# Fitting a minibinder to the loops and helices of serotonin N-acetyltransferase

How does a small protein cover oily rings without stranding the polar groups beside them? That was the problem at this site on serotonin N-acetyltransferase from Trichoplax, where aromatic side chains sat among charged residues and glycine-containing loops. Burying a ring is generally favorable, but burying a charge or a backbone amide takes away its water, and that cost has to be repaid.

Target sequence: MEPIHVQGLYKAIIRQITEEDFDIVCQTEQKSFPEGEPASAKQLRDRFNAAKELFLVFVIDGEVIGHICGTRSNDDLLTFQSMYEHIPGGKYLCIHSVCIHEKFQRKGIASVMVNHYTAYIKQNFPDIVLINLVAHDYLISFYEKVGFQCVGSSSVNFGKLPWYNIQMKLQ

Starting minibinder, 77 residues: MTEDELIEYYREILRRMGGDPNKPVPSYIDPNASEENIVNALKYEMANNAEKYGKSPQEAIRIVERALEKLRRKRAQ

Every structure and binding effect described here was computed rather than measured. Each variant was made from the running best and compared with it, and all edits were to the binder.

## 1. p.Tyr44Ala

With p.Tyr44Ala, the binder was predicted to bind more weakly than the running best, the starting design. The edit cut a phenol-bearing side chain in helix 2 down to a methyl group. Neither design could be placed reliably on the target, so no contact explained the loss.

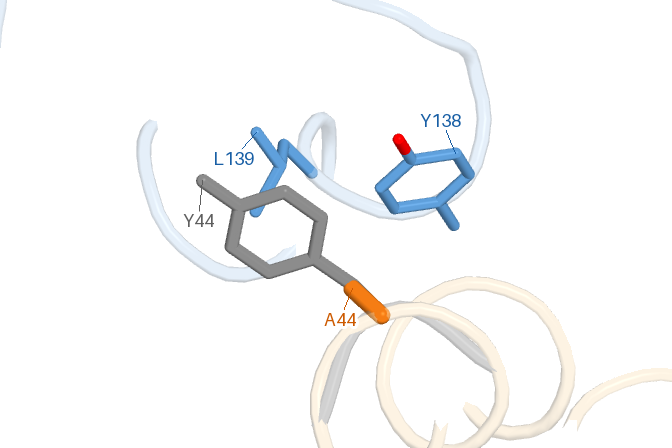
Position 44 in p.Tyr44Ala near target Tyr138 and Leu139, with the old binder laid onto the new pose, the old side chain gray, the new one orange and target residues blue. The close-ups each come from a single predicted structure, whose polar contacts are dashed; the text goes by what most predictions agree on, which may be fewer bonds.

## 2. p.Tyr44Gln

The prediction was that p.Tyr44Gln weakened binding. Glutamine could still form hydrogen bonds but lacked the ring. Both replacements thus hinted that the ring mattered, although the binding geometry remained uncertain. Tyr44 stayed.

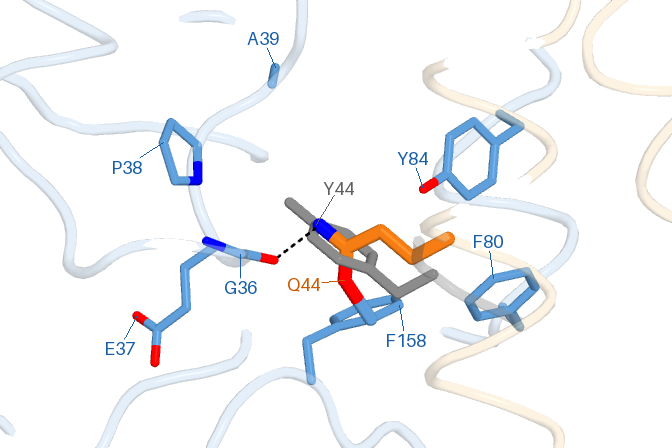
The p.Tyr44Gln edit with target Gly36 to Ala39, Phe80, Tyr84 and Phe158.

## 3. p.Glu51Lys

Benchmarked against the running best, the p.Glu51Lys variant ranked lower for predicted binding. It turned a negative charge on helix 2 positive, but without a trustworthy model of the complex, the effect could not be traced to a target residue.

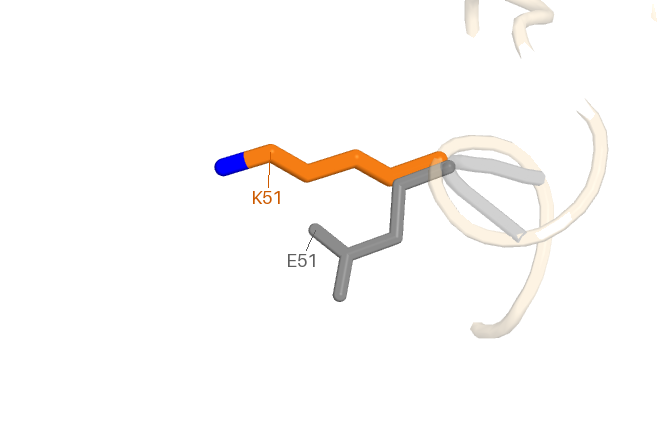
The p.Glu51Lys edit, with the old binder laid onto the new pose and no target residue close enough to draw.

## 4. p.Glu51Phe

When p.Glu51Phe was evaluated, computed binding was weaker than for the running best. Neither a cation nor a hydrophobic ring had improved on glutamate, perhaps because its negative charge was useful. The placement was again unresolved, and Glu51 was kept.

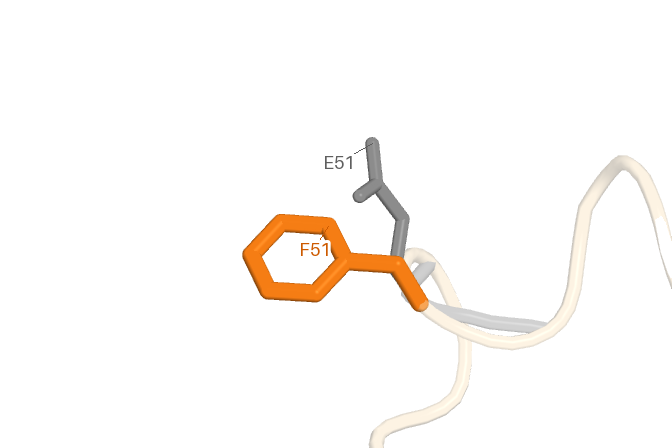
The p.Glu51Phe edit, with the old binder overlaid on the new pose and no target residue within drawing range.

## 5. p.Asn40Asp

The p.Asn40Asp edit was expected to weaken binding. Aspartate roughly preserved the shape of this helix 2 side chain while exchanging a hydrogen-bond donor for a negative charge. No dependable contacts were available to show which change mattered, and the edit was dropped.

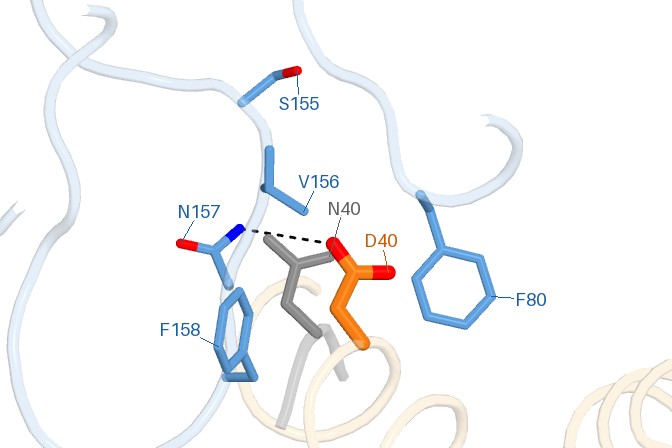
The p.Asn40Asp edit with target Phe80 and Ser155 to Phe158.

## 6. p.Asn48Gln

Compared with the running best, p.Asn48Gln ranked lower for modelled binding. The amide on helix 2 now reached one methylene farther. Length may therefore have mattered, though the binder still had no settled orientation. Asn48 remained.

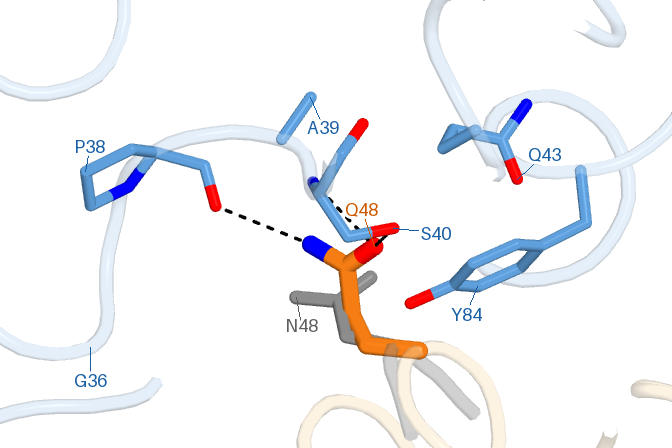
The p.Asn48Gln edit with target Gly36, Pro38, Ala39, Ser40, Gln43 and Tyr84.

## 7. p.Ala41Val

The binder carrying p.Ala41Val was predicted to bind more weakly than the running best. Valine is bulkier than alanine and less comfortable in a helix. Either property could have hurt in helix 2, and the uncertain complex could not separate them. The starting design stood.

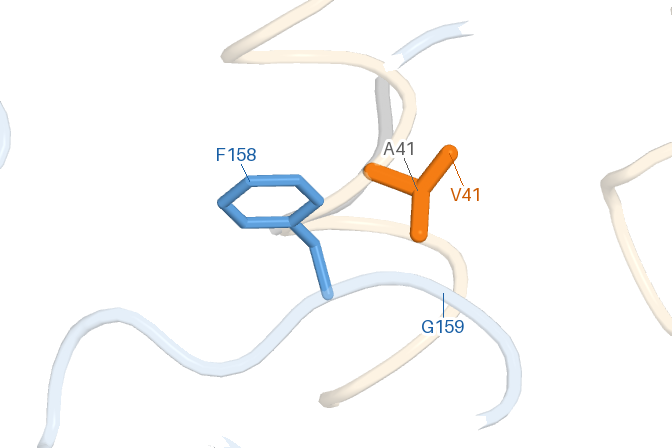
The p.Ala41Val edit with target Phe158 and Gly159.

## 8. p.Ala47Leu

The prediction was that p.Ala47Leu strengthened binding, and this variant became the running best. The binder now took up a well-defined position, with Leu47 on helix 2 grazing target Gln43 and Phe80.

Such light contact hardly explained the gain. Leucine's longer hydrocarbon side chain may have reached just far enough toward the phenyl ring to favor one orientation.

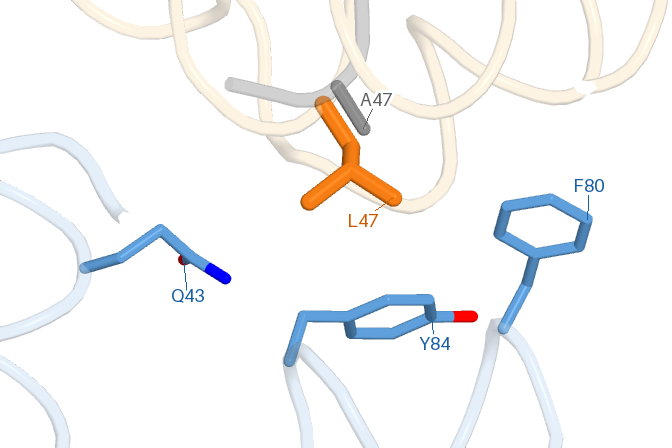
The p.Ala47Leu edit with target Gln43, Phe80 and Tyr84.

## 9. p.Asn40His

Benchmarked against the running best, p.Asn40His ranked far lower for predicted binding and was discarded. Binder Asn40 had rested against target Phe80, Asn157 and Phe158 while hydrogen bonding to the backbone of Ser155 and Asn157. With histidine, the binder could no longer be placed reliably. The larger imidazole probably could not reproduce the amide's hydrogen-bond geometry.

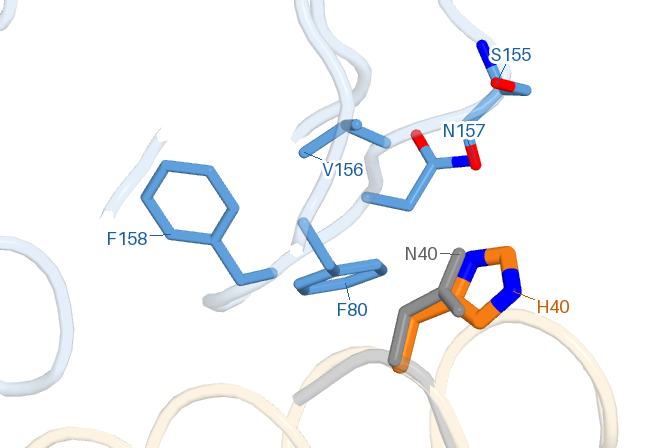
The p.Asn40His edit with target Phe80 and Ser155 to Phe158.

## 10. p.Tyr28Trp

With p.Tyr28Trp, the binder was predicted to bind more strongly than the running best. Tyr28, in a binder loop, had lain against target Glu35 and Gly36. Tryptophan kept those contacts and also reached Phe158 and Gly159, spanning two target loops. Glycine leaves its backbone accessible to a flat ring, which may explain why the broader indole suited this spot.

Elsewhere, binder Leu47 settled against target Phe80. Trp28 was carried forward alongside Leu47.

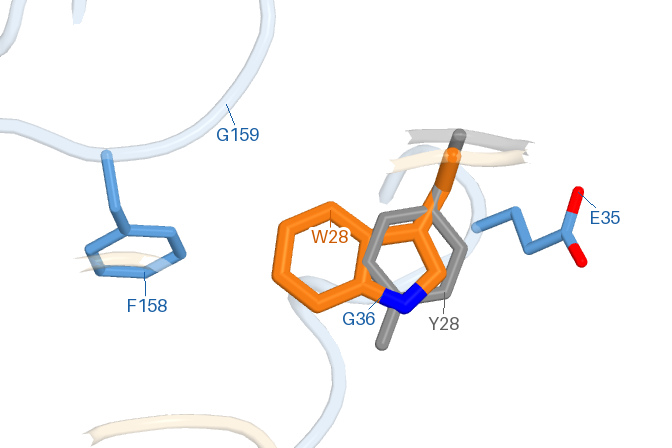
The p.Tyr28Trp edit with target Glu35, Gly36, Phe158 and Gly159.

## 11. p.Asn40Trp

The p.Asn40Trp edit was expected to weaken binding greatly. Asparagine's fit against the target loop gave way to a complex with no dependable geometry. Together with aspartate and histidine, this suggested that position 40 needed a compact, neutral amide to pair with the target backbone. Asn40 was retained.

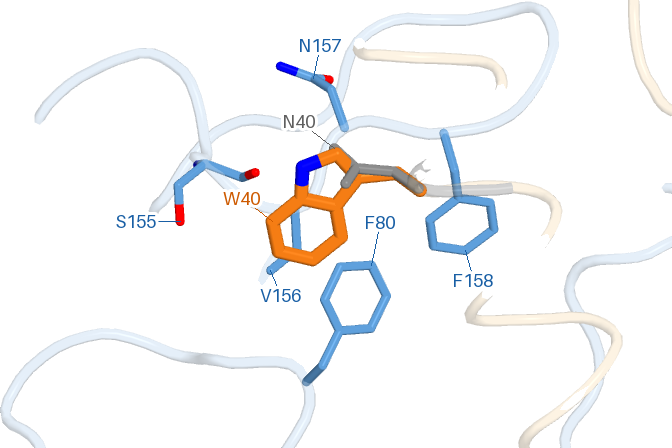
The p.Asn40Trp variant laid onto the earlier design's pose, with target Phe80 and Ser155 to Phe158.

## 12. p.Gln58Asp

Set against the running best, p.Gln58Asp ranked lower for computed binding. Gln58 on binder helix 3 had leaned on target Tyr84. Aspartate kept that contact and added a hydrogen bond to the tyrosine, but binder Leu47 lost its packing against target Phe80. The new bond may not have repaid that loss, or the cost of partly burying a charge. Gln58 stayed.

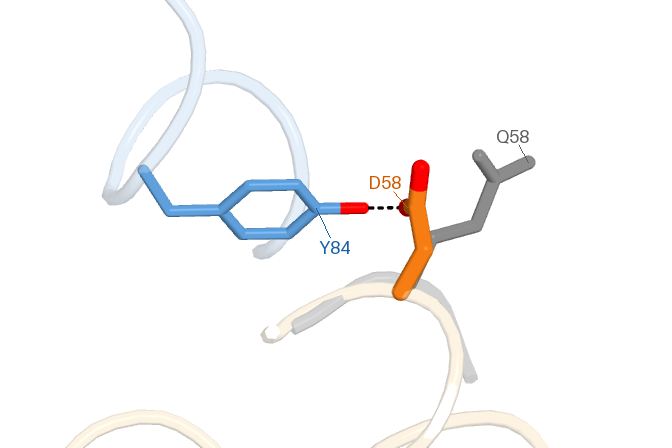
The p.Gln58Asp edit with target Tyr84.

## 13. p.Ala41Met

When p.Ala41Met was evaluated, predicted binding was far weaker than for the running best. Alanine had only brushed target Phe158 and Gly159, whereas methionine pressed against both, and binder Tyr44 gained contact with target Gly36.

The added contacts did not explain the drop. Since valine had also fared worse, a plausible inference was that this position had little room for bulk. The edit was set aside.

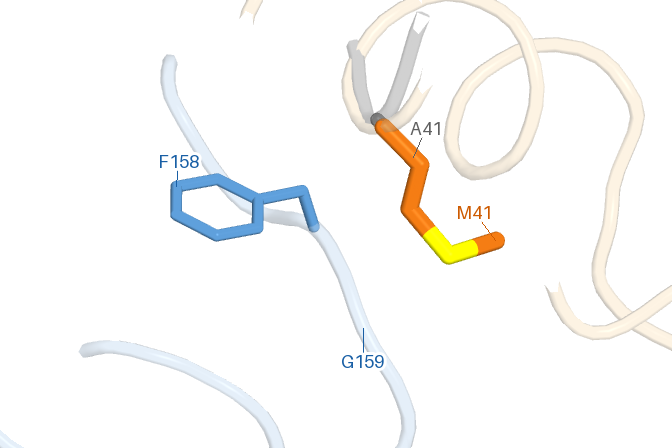
The p.Ala41Met edit with target Phe158 and Gly159.

## 14. p.Trp28Glu

The prediction was that p.Trp28Glu sharply weakened binding. The indole's packing across both target loops vanished, leaving a carboxylate near target Glu35, where repulsion was likely.

The effects spread along the interface. Binder Asn48 lost its contact with target Ala39 and its hydrogen bonds to the backbone and side chain of target Ser40. Binder Tyr44 picked up contact with target Gly36, apparently too little to compensate. Trp28 was kept.

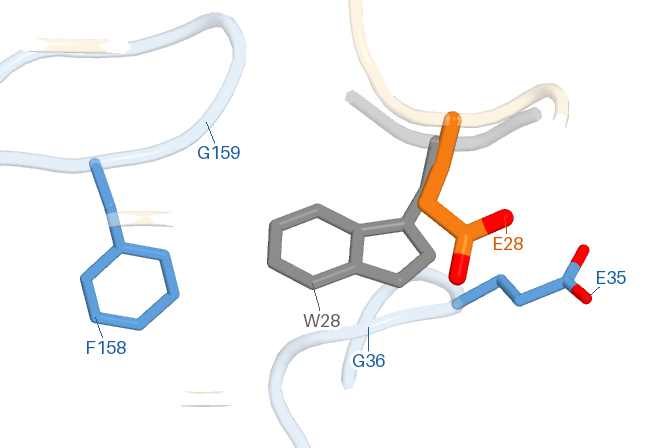
The p.Trp28Glu edit with target Glu35, Gly36, Phe158 and Gly159.

## 15. p.Ala41Ser

Benchmarked against the running best, p.Ala41Ser ranked higher for predicted binding and was adopted. Where alanine had skimmed target Phe158 and Gly159, serine formed a hydrogen bond to the Gly159 backbone. Some packing was lost, between binder Asn37 and target Phe158 and between binder Asn40 and target Asn157.

Unlike valine or methionine, serine offered the backbone a polar partner with little added volume, which probably accounted for the difference.

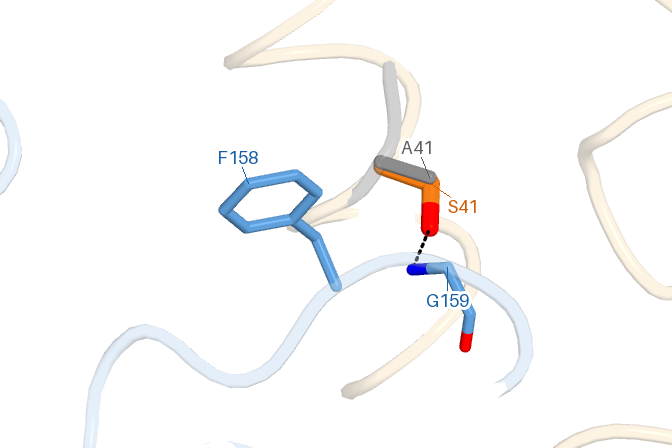
The p.Ala41Ser edit with target Phe158 and Gly159.

## What this target wants from a binder

The overall best was p.Tyr28Trp/p.Ala41Ser/p.Ala47Leu. It ranked far above the start for predicted binding, and its interface was modelled with confidence.

Final sequence: MTEDELIEYYREILRRMGGDPNKPVPSWIDPNASEENIVNSLKYEMLNNAEKYGKSPQEAIRIVERALEKLRRKRAQ

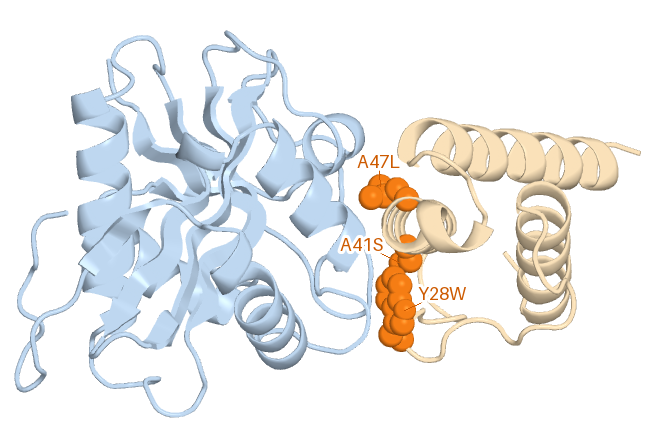
The whole final complex, with the target pale blue, the binder pale orange and the changed side chains Trp28, Ser41 and Leu47 as orange spheres.

The predictions favored compact, neutral polar side chains facing the target's loop backbone. Binder Asn37 and Ser41 hydrogen bonded to target Gly159, Asn40 to target Ser155 and Asn157, and Asn48 to target Pro38 and Ser40.

They also favored rings at binder positions 28 and 44. Trp28 bridged two target loops, while Tyr44 lay against target Glu37, Met83 and Phe158 and hydrogen bonded to the Glu37 backbone. The rings on the target's helices were covered by side chains with hydrocarbon surface to offer: binder Lys43 and Leu47 met Phe80, and Pro57, Gln58 and Ile61 met Tyr84. Binder Glu51 sat against target Lys42, consistent with a preference for an acid there. The explanations for positions 44, 48 and 51 were more tentative, because those were edited only before the binder had a reliable placement.

The predictions argued against bulk at binder position 41, replacing the asparagine at 40, an aspartate at 58 and a negative charge beside target Glu35. They also cautioned against adding contacts for their own sake: a larger side chain was favored at 28 and 47, while 40 and 41 called for small ones that could pair with the target's backbone.